The target was a perlucin-like protein from Penaeus, with the sequence: MRPLLLPLSLCLLLLCCGSDGEQFYIGDRVIKLLTEKGSWDQMSIACRREGGHMIKIDSADLMHDLVNILKNNVWDKANYWIGATNVGHESVFRWHDGSKVKMGTPFWGIRRGGQEPNGNLETCVFMDKSNFMYWADALCSDNFGVLCELPG

The starting design was a 92-residue minibinder, with the sequence: MSDKTKKIRVTTPLTDELKAFPNDEYEKDHAEFYQDFLERKSGGPVEAEVVAEDDFFSDIFKGVPEDKAEELAEELSDHLQQEGVTVEVIDE

Folding the sequences together gives this model.
């Protein structure tokens, strides 16, 4: 008569042992930061292995809360891929779900001599440690961590 | 009990790269993201007006509650530590 004695606590322990990263919440959204570095494609696979996808940052509240969490935990010392690229999209940046990135978003970095994106025709988007975690584009083969969004 | 409102002005550089980018609605998209932020944080409607100049544009947000305006402007300024971006509270 004890079919559930081990289930939930043990399952949670096993899930924690299977992941390299930091999980946190912004509202109802579940975010996981992976510090292992890889290309954009490798990190996209890593997010899918976590049961999610690379984050889509589509609101000011999400962006501002995310940056605050990164800063407050001192996680703003590394670059992290996010779920946008123009590779295979005829120079149009798109999220993983195929929707267009609104290029007027205030999340692209501004610095001396330019505005992001300022890379080559075929690039991927990341949060840039050298510019307050604002967005930049880079060669998709560069090695960064990643921000994943997991199912709630 | 103040029904008074303030404006928040966000001024953003309009660099050569931005001017050359295919960007039919950049200023509108930009203002909408800030407008969304201010409405969520203030709890009420905020109107946006974009004023463009040669080398910068300003988003002017109207209807920000007076008792929240300085706090929200400071929060925006803390997140917008980008070169050349300024945030200020101004009177209606």
């Amino acid at each position: 008569m004890r079919p559930l004695l081990l289930p939930l606590s043990l399952c949670l322990l096993l899930l924690c042992c299977g992941s390299d990263g930091e999980q946190f919440y912004i509202g109802d959204r579940v975010i996981k930061l992976l510090t292992e570095k890889g290309s954009w494609d490798q990190m996209s696979i890593a997010c899918r292995r976590e049961g999610g996808h690379m984050i889509k940052i589509d609101s000011a509240d999400l962006m501002h809360d995310l940056v605050n969490i990164l800063k407050n935990n001192v996680w703003d010392k590394a670059n992290y891929w996010i779920g946008a690229t123009n590779v295979g999209h005829e120079s149009v940046f798109r999220w993983h779900d195929g929707s267009k990135v609104k290029m007027g978003t205030p999340f692209w970095g501004i610095r001396r001599g330019g505005q992001e994106p300022n890379g080559n025709l075929e690039t991927c988007v990341f949060m840039d440690k050298s510019n307050f975690m604002y967005w930049a584009d880079a060669l998709c083969s560069d090695n960064f961590g990643v921000l994943c969004e997991l199912p709630g | 009990m103040s029904d008074k409102t303030k404006k928040i002005r966000v001024t953003t550089p309009l660099t050569d790269e931005l001017k050359a980018f295919p960007n039919d609605e950049y200023e509108k998209d930009h203002a909408e993201f800030y407008q969304d932020f201010l409405e969520r944080k203030s709890g009420g409607p905020v109107e946006a007006e974009v004023v463009a100049e040669d080398d910068f544009f300003s988003d002017i947000f109207k209807g920000v509650p007076e008792d929240k305006a300085e706090e929200l402007a400071e929060e925006l300024s803390d997140h917008l530590q980008q070169e050349g971006v300024t945030v200020e509270v101004i009177d209606e």

The site on the target comprised a long loop running from Lys102 to Asn118, a largely helical stretch from Asp58 to Lys71, and the aromatic residues Phe132 and Tyr134. All structures and binding effects described here, however plausible, were computed rather than measured. Each variant of the binder was made from, and compared with, the best design up to that point, called the working design.

Binder Glu75, in helix 3, was mutated to Leu. Its original contacts were unknown because the starting design could not be placed reliably on the target. The calculation favored the variant, which became the working design. Leu75 made no consistent contact with the target, so direct contacts did not explain the gain.

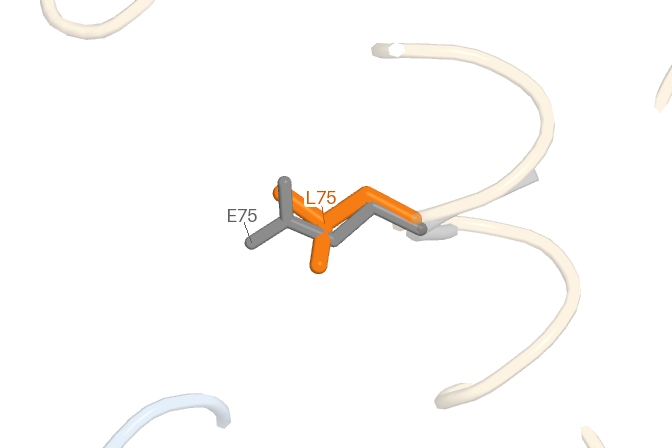
Close-up of Glu75 to Leu, with the old side chain gray and the new one orange; target residues, blue in close-ups, were too distant to be drawn here. Dashes in these pictures mark polar contacts in a single prediction; the text follows the consensus of the predictions, so the two can differ.

Binder Arg40, in helix 2, lay against target Asp61 in a salt bridge and was mutated to Phe. This was predicted to weaken binding, and Arg40 was kept. No reliable complex emerged, possibly because an uncharged ring could not pair with the carboxylate.

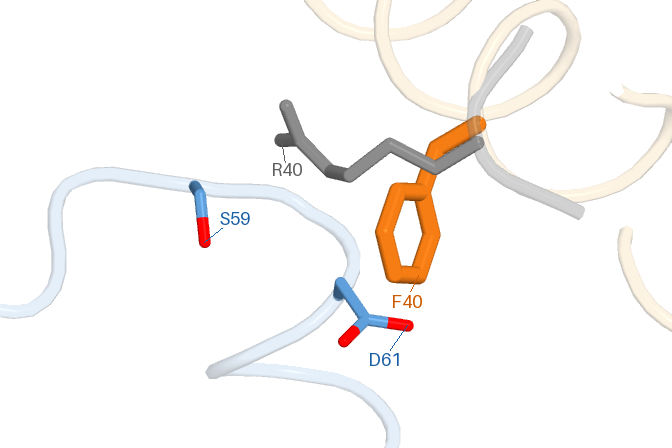
Arg40 to Phe, with target Ser59 and Asp61.

His79 to Leu altered a helix 3 residue that hydrogen-bonded to target His64, touched Asn68 and bonded through its backbone to Tyr134. Predicted binding was essentially unchanged, and the working design stayed as it was. Leu79 kept the His64 packing and the backbone bond, while binder Pro13, Thr15 and Phe21 gained contacts with target Ile110, Gln115 and Phe93, respectively. These may have offset the lost side-chain hydrogen bond.

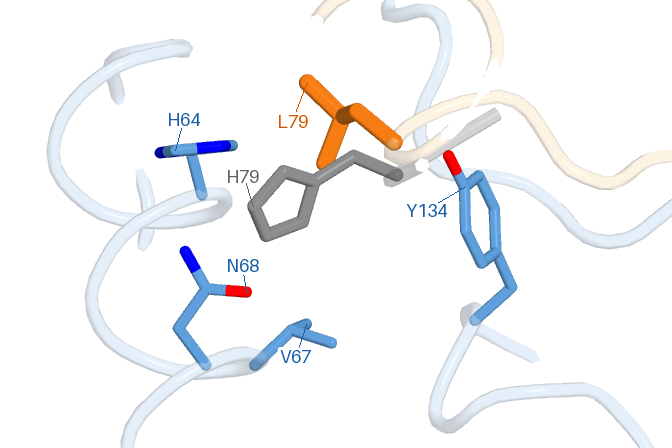
His79 to Leu, with target His64, Val67, Asn68 and Tyr134.

Binder Gln82 was mutated to Leu. This loop residue had rested on target Tyr134 and hydrogen-bonded to Asn131 and the Ile110 backbone. The variant was disfavored by the calculation and set aside. Its placement was uncertain, but the position probably needed the hydrogen bonds that an amide can form and leucine's side chain cannot.

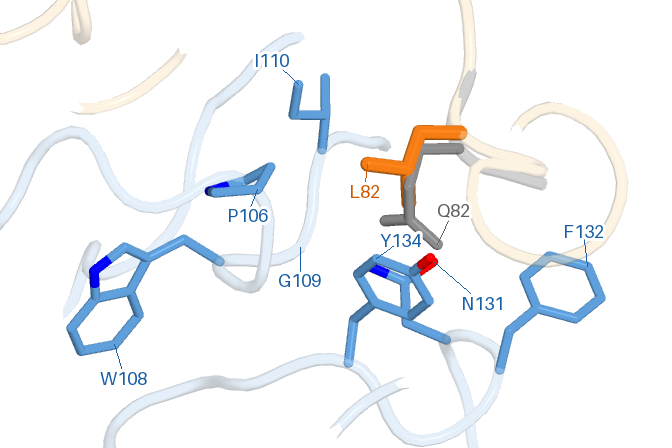
Gln82 to Leu, with target residues including Ile110, Asn131 and Tyr134.

Asp29 to Ala was combined with Gln81 to Met. Binder Asp29, in helix 2, had touched target Lys102 and Gly104, and the loop residue Gln81 had touched target Phe132. The pair was predicted to weaken binding greatly and was dropped. No dependable binding mode remained. Removing a negative charge beside target Lys102 may have contributed, but the two effects could not be separated.

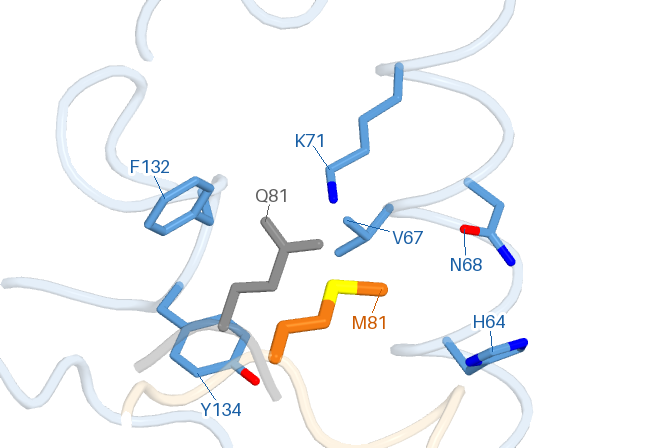
Gln81 to Met, with target residues including Lys71, Phe132 and Tyr134.

Tyr34 to Trp was paired with Glu83 to Lys. Binder Tyr34, in helix 2, had contacted target Ala60 and Pro106. The loop residue Glu83 had lain along target Arg111 and Arg112, forming a salt bridge with Arg112 and a hydrogen bond to its backbone. The calculation disfavored the variant, and neither mutation was kept. The complex was poorly defined; a positive charge beside the arginines, a bulkier ring at position 34, or both could have been responsible.

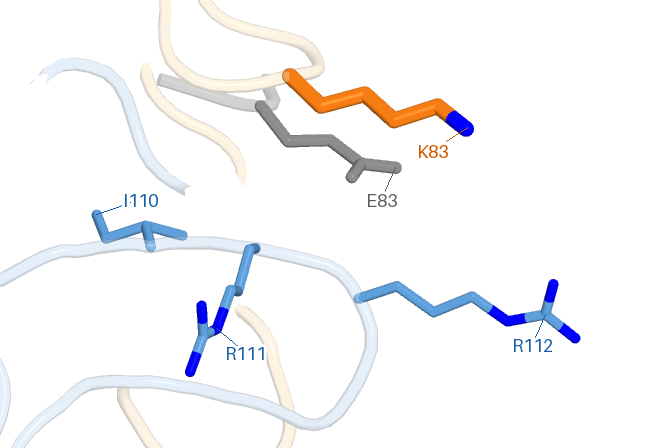
Glu83 to Lys, with target Ile110, Arg111 and Arg112.

In helix 2, Tyr26 to His was made together with Arg40 to Tyr. Binder Tyr26 had covered target Met103 and Gly104 and hydrogen-bonded to Gln115, while Arg40 had paired with target Asp61. Binding was predicted to weaken, and both original residues stayed. The variant could not be positioned with confidence. Loss of the salt bridge would fit both aromatic replacements of Arg40, although the smaller ring at position 26 may also have mattered.

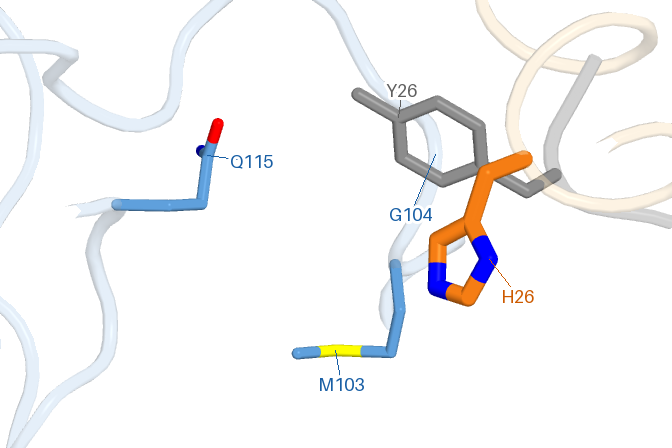
Tyr26 to His, with target Met103, Gly104 and Gln115.

Binder Tyr34, which sat against target Ala60 and Pro106, was mutated to Leu. This was predicted to strengthen binding, and Leu34 joined Leu75 in the working design. Leu34 retained only the Pro106 contact. Nearby, binder His30 exchanged a backbone hydrogen bond with target Gly104 for packing against it, and binder Asp29 lost contact with that glycine. A smaller nonpolar side chain may have let helix 2 settle more comfortably on the target loop.

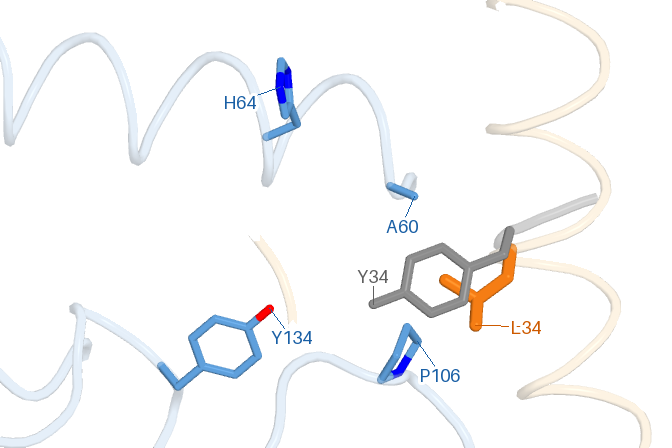
Tyr34 to Leu, with target Ala60, His64, Pro106 and Tyr134.

Phe33 to Arg replaced a helix 2 ring nestled among target Asp58, Ser59, Lys102, Thr105, Pro106 and Phe107. The calculation strongly disfavored it, and Phe33 was retained. The variant had no well-defined position on the target. A flexible, charged side chain probably filled this pocket poorly, particularly beside target Lys102.

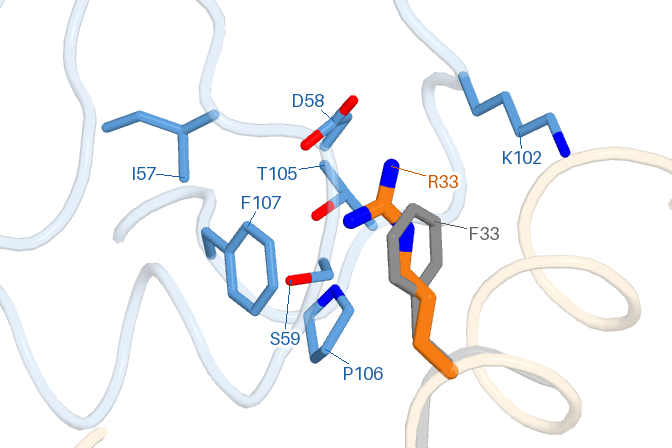
Phe33 to Arg, with the variant laid onto the earlier design's pose and target residues including Asp58, Lys102, Pro106 and Phe107.

Binder Leu80, a loop residue that only grazed target Pro106 and Tyr134, was mutated to Ile. This was predicted to weaken binding sharply and was not adopted. No trustworthy complex was obtained. Such light contacts did not explain the size of the effect, though branching closer to the backbone might have distorted the loop.

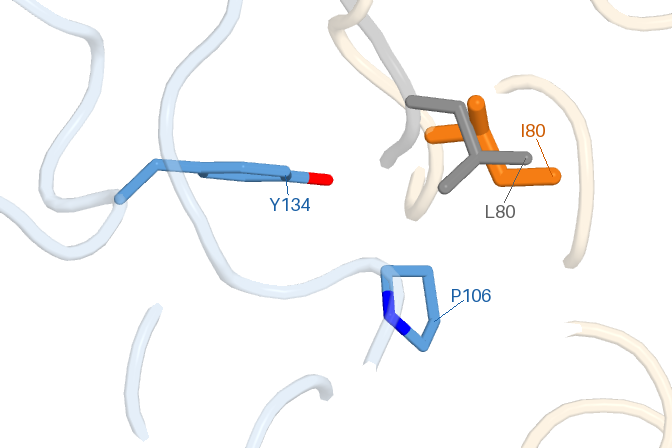
Leu80 to Ile, with target Pro106 and Tyr134.

Asp29 to Gly was combined with Phe33 to Asn. Both binder residues had touched target Lys102, with Phe33 also filling the pocket beside target Pro106 and Phe107. The variant was heavily disfavored by the calculation and discarded. Its binding mode was unresolved. Loss of the ring was a likely cause, and glycine may also have loosened helix 2.

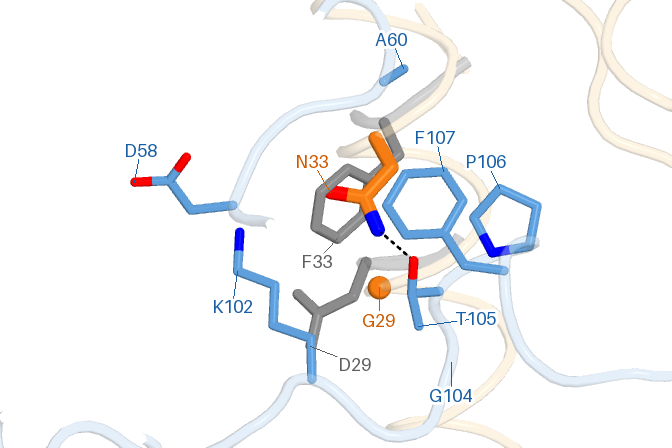
Phe33 to Asn and Asp29 to Gly, with target residues including Lys102, Gly104, Pro106 and Phe107.

Binder Glu83 was mutated to Ser. In the working design it shared a backbone hydrogen bond with target Ile110, lay against Arg111 and hydrogen-bonded to the Arg112 backbone. Binding was predicted to be much weaker, so Glu83 stayed. The variant lacked a reliable placement. Serine was presumably too short for the same side-chain contacts and, like lysine earlier, offered no negative charge to this basic segment.

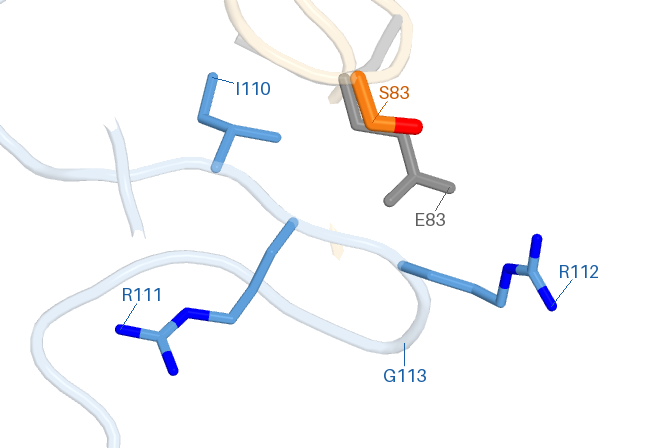
Glu83 to Ser, with target Ile110, Arg111, Arg112 and Gly113.

Thr15 to Leu was made with Phe33 to Glu. Binder Thr15, in a loop, had touched target Gln115, and Phe33 had occupied its pocket. The calculation disfavored the pair, which was not carried forward. Leu15 contacted target Gly114 and Gln115, while Glu33 formed a salt bridge with target Lys102, hydrogen-bonded to the Ala60 backbone and touched Pro106. Binder Asp29 lost its contact with target Lys102, and Leu75 lost one it had by then acquired with target His64. The new polar bonds may have only partly replaced the ring's packing, although neither mutation was tested alone.

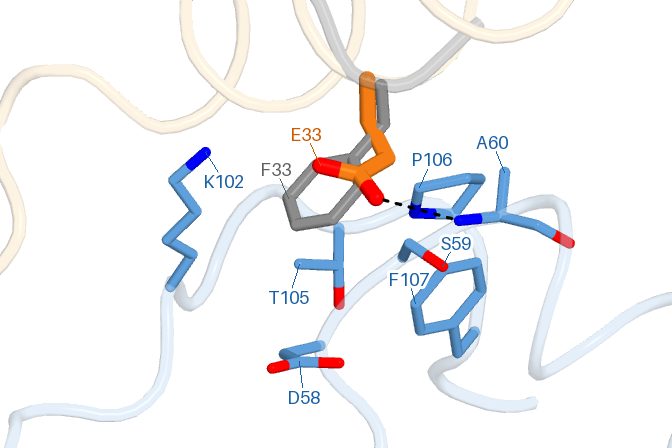
Phe33 to Glu, with target residues including Ala60, Lys102 and Pro106.

Phe21 to Gly was paired with Asp29 to Pro. Binder Phe21, in a loop, had leaned on target Phe93, Met103 and Pro117, and Asp29 on target Lys102. The pair was predicted to weaken binding greatly and was rejected. The modelled complex was unreliable. Lost hydrophobic packing and disruption of helix 2 by proline were both plausible causes.

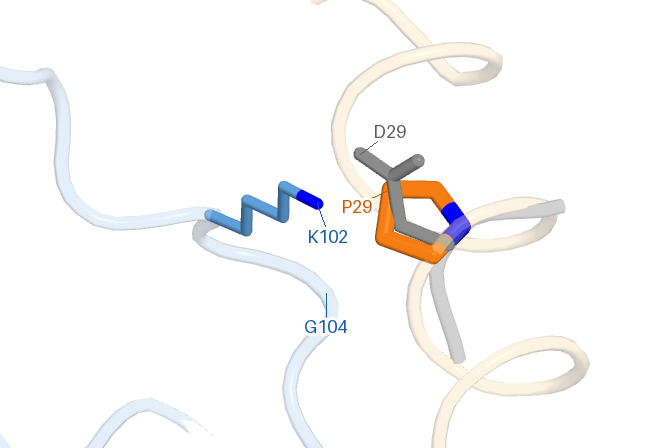
Asp29 to Pro, with target Lys102 and Gly104.

Asn23 to Ser was combined with His79 to Leu. Binder Asn23, in a loop, had touched target Met103, while His79 had rested on target His64 and bonded through its backbone to Tyr134. The calculation strongly favored this variant, and both mutations entered the working design. Ser23 had no persistent target contact, and Leu79 preserved those of the histidine. Binder Lys41 gained a salt bridge with target Asp61, Asp78 a hydrogen bond to target His64, and the Gln81 backbone a hydrogen bond to target Tyr134. Binder Leu75 no longer touched His64, and Gln82 lost its bonds to target Ile110 and Asn131. Because Leu79 alone had been neutral, the gain may have come from Ser23, or from Leu79 acting together with Ser23 or the intervening Leu34.

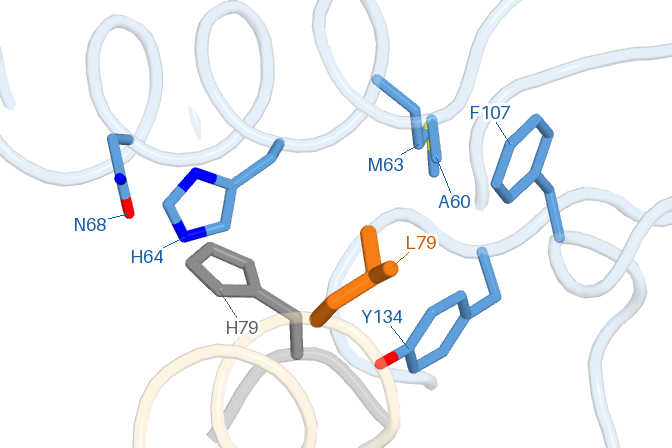
His79 to Leu, with target residues including Met63, His64, Phe107 and Tyr134.

Binder Asp78, in helix 3, hydrogen-bonded to target His64 and was mutated to Gly. This was predicted to weaken binding, and Asp78 was kept. Gly78 merely brushed target Tyr134. The lost hydrogen bond and a more flexible helix could each have contributed.

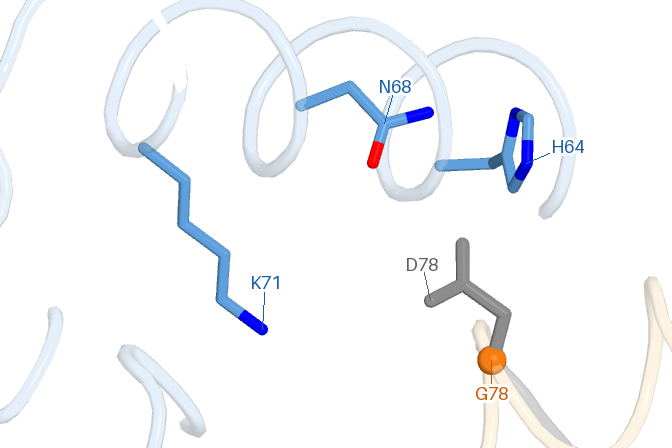
Asp78 to Gly, with target His64, Asn68 and Lys71.

Binder Leu18, in helix 1, lay against target Gln115 and was mutated to Glu. The variant was strongly disfavored by the calculation and not retained. Glu18 found no stable partner, and binder Thr15, Phe21 and His30 lost contact with target Gln115, Met103 and Gly104, respectively. Binder Asp29 and Leu80 gained contacts with target Gly104 and Pro106. A charge in place of a nonpolar side chain probably unsettled this edge of the interface.

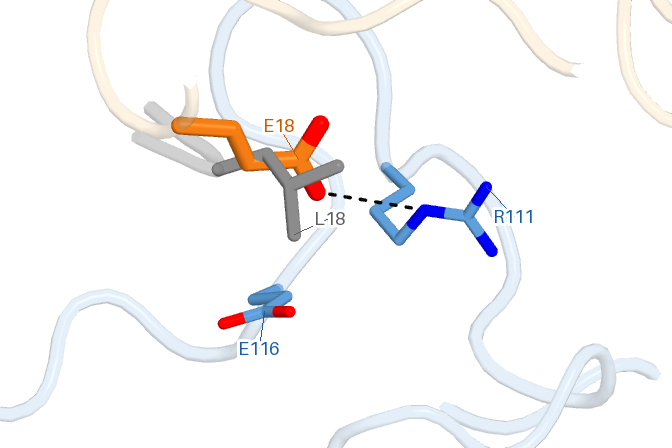
Leu18 to Glu, with the old binder laid onto the new pose and target Arg111 and Glu116.

The best design overall carried Asn23 to Ser, Tyr34 to Leu, Glu75 to Leu and His79 to Leu. The calculation favored it strongly over the starting design, and its interface was modelled with confidence. Its sequence was: MSDKTKKIRVTTPLTDELKAFPSDEYEKDHAEFLQDFLERKSGGPVEAEVVAEDDFFSDIFKGVPEDKAEELAELLSDLLQQEGVTVEVIDE

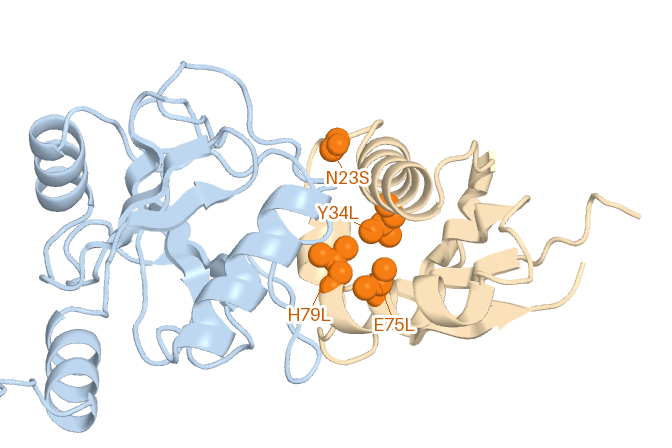
The whole final complex, with the target pale blue, the binder pale orange and the side chains that differ from the start as orange spheres.

Taken together, the predictions favored a binder that laid helix 2 across the target surface around Pro106, with an aromatic ring at position 33 and leucine rather than tyrosine at 34. Binder Tyr26 and Phe37 extended this packing toward target Met103 and His64, and nonpolar Leu18 and Phe21 covered the region around target Gln115 and Pro117. Leucine at binder position 79 was favored in company with a small serine at 23, and leucine was preferred to glutamate at 75 despite having no lasting contact.

Around this core, the predictions favored matched polar groups: basic Arg40 and Lys41 facing target Asp61, Asp78 bonding to target His64, and acidic Glu83 beside target Arg111 and Arg112. They also favored an amide at binder position 82, which in the final model bonded to target Tyr134 and the backbone of Pro106 and Trp108. They argued against charged or polar residues at binder position 33, an acid at 18, aromatic rings at 40, glycine at 78, isoleucine at 80, leucine at 82 and loss of the glutamate at 83. Every variant lacking binder Asp29 was strongly disfavored, but each carried a second mutation, so that residue's own importance remained uncertain.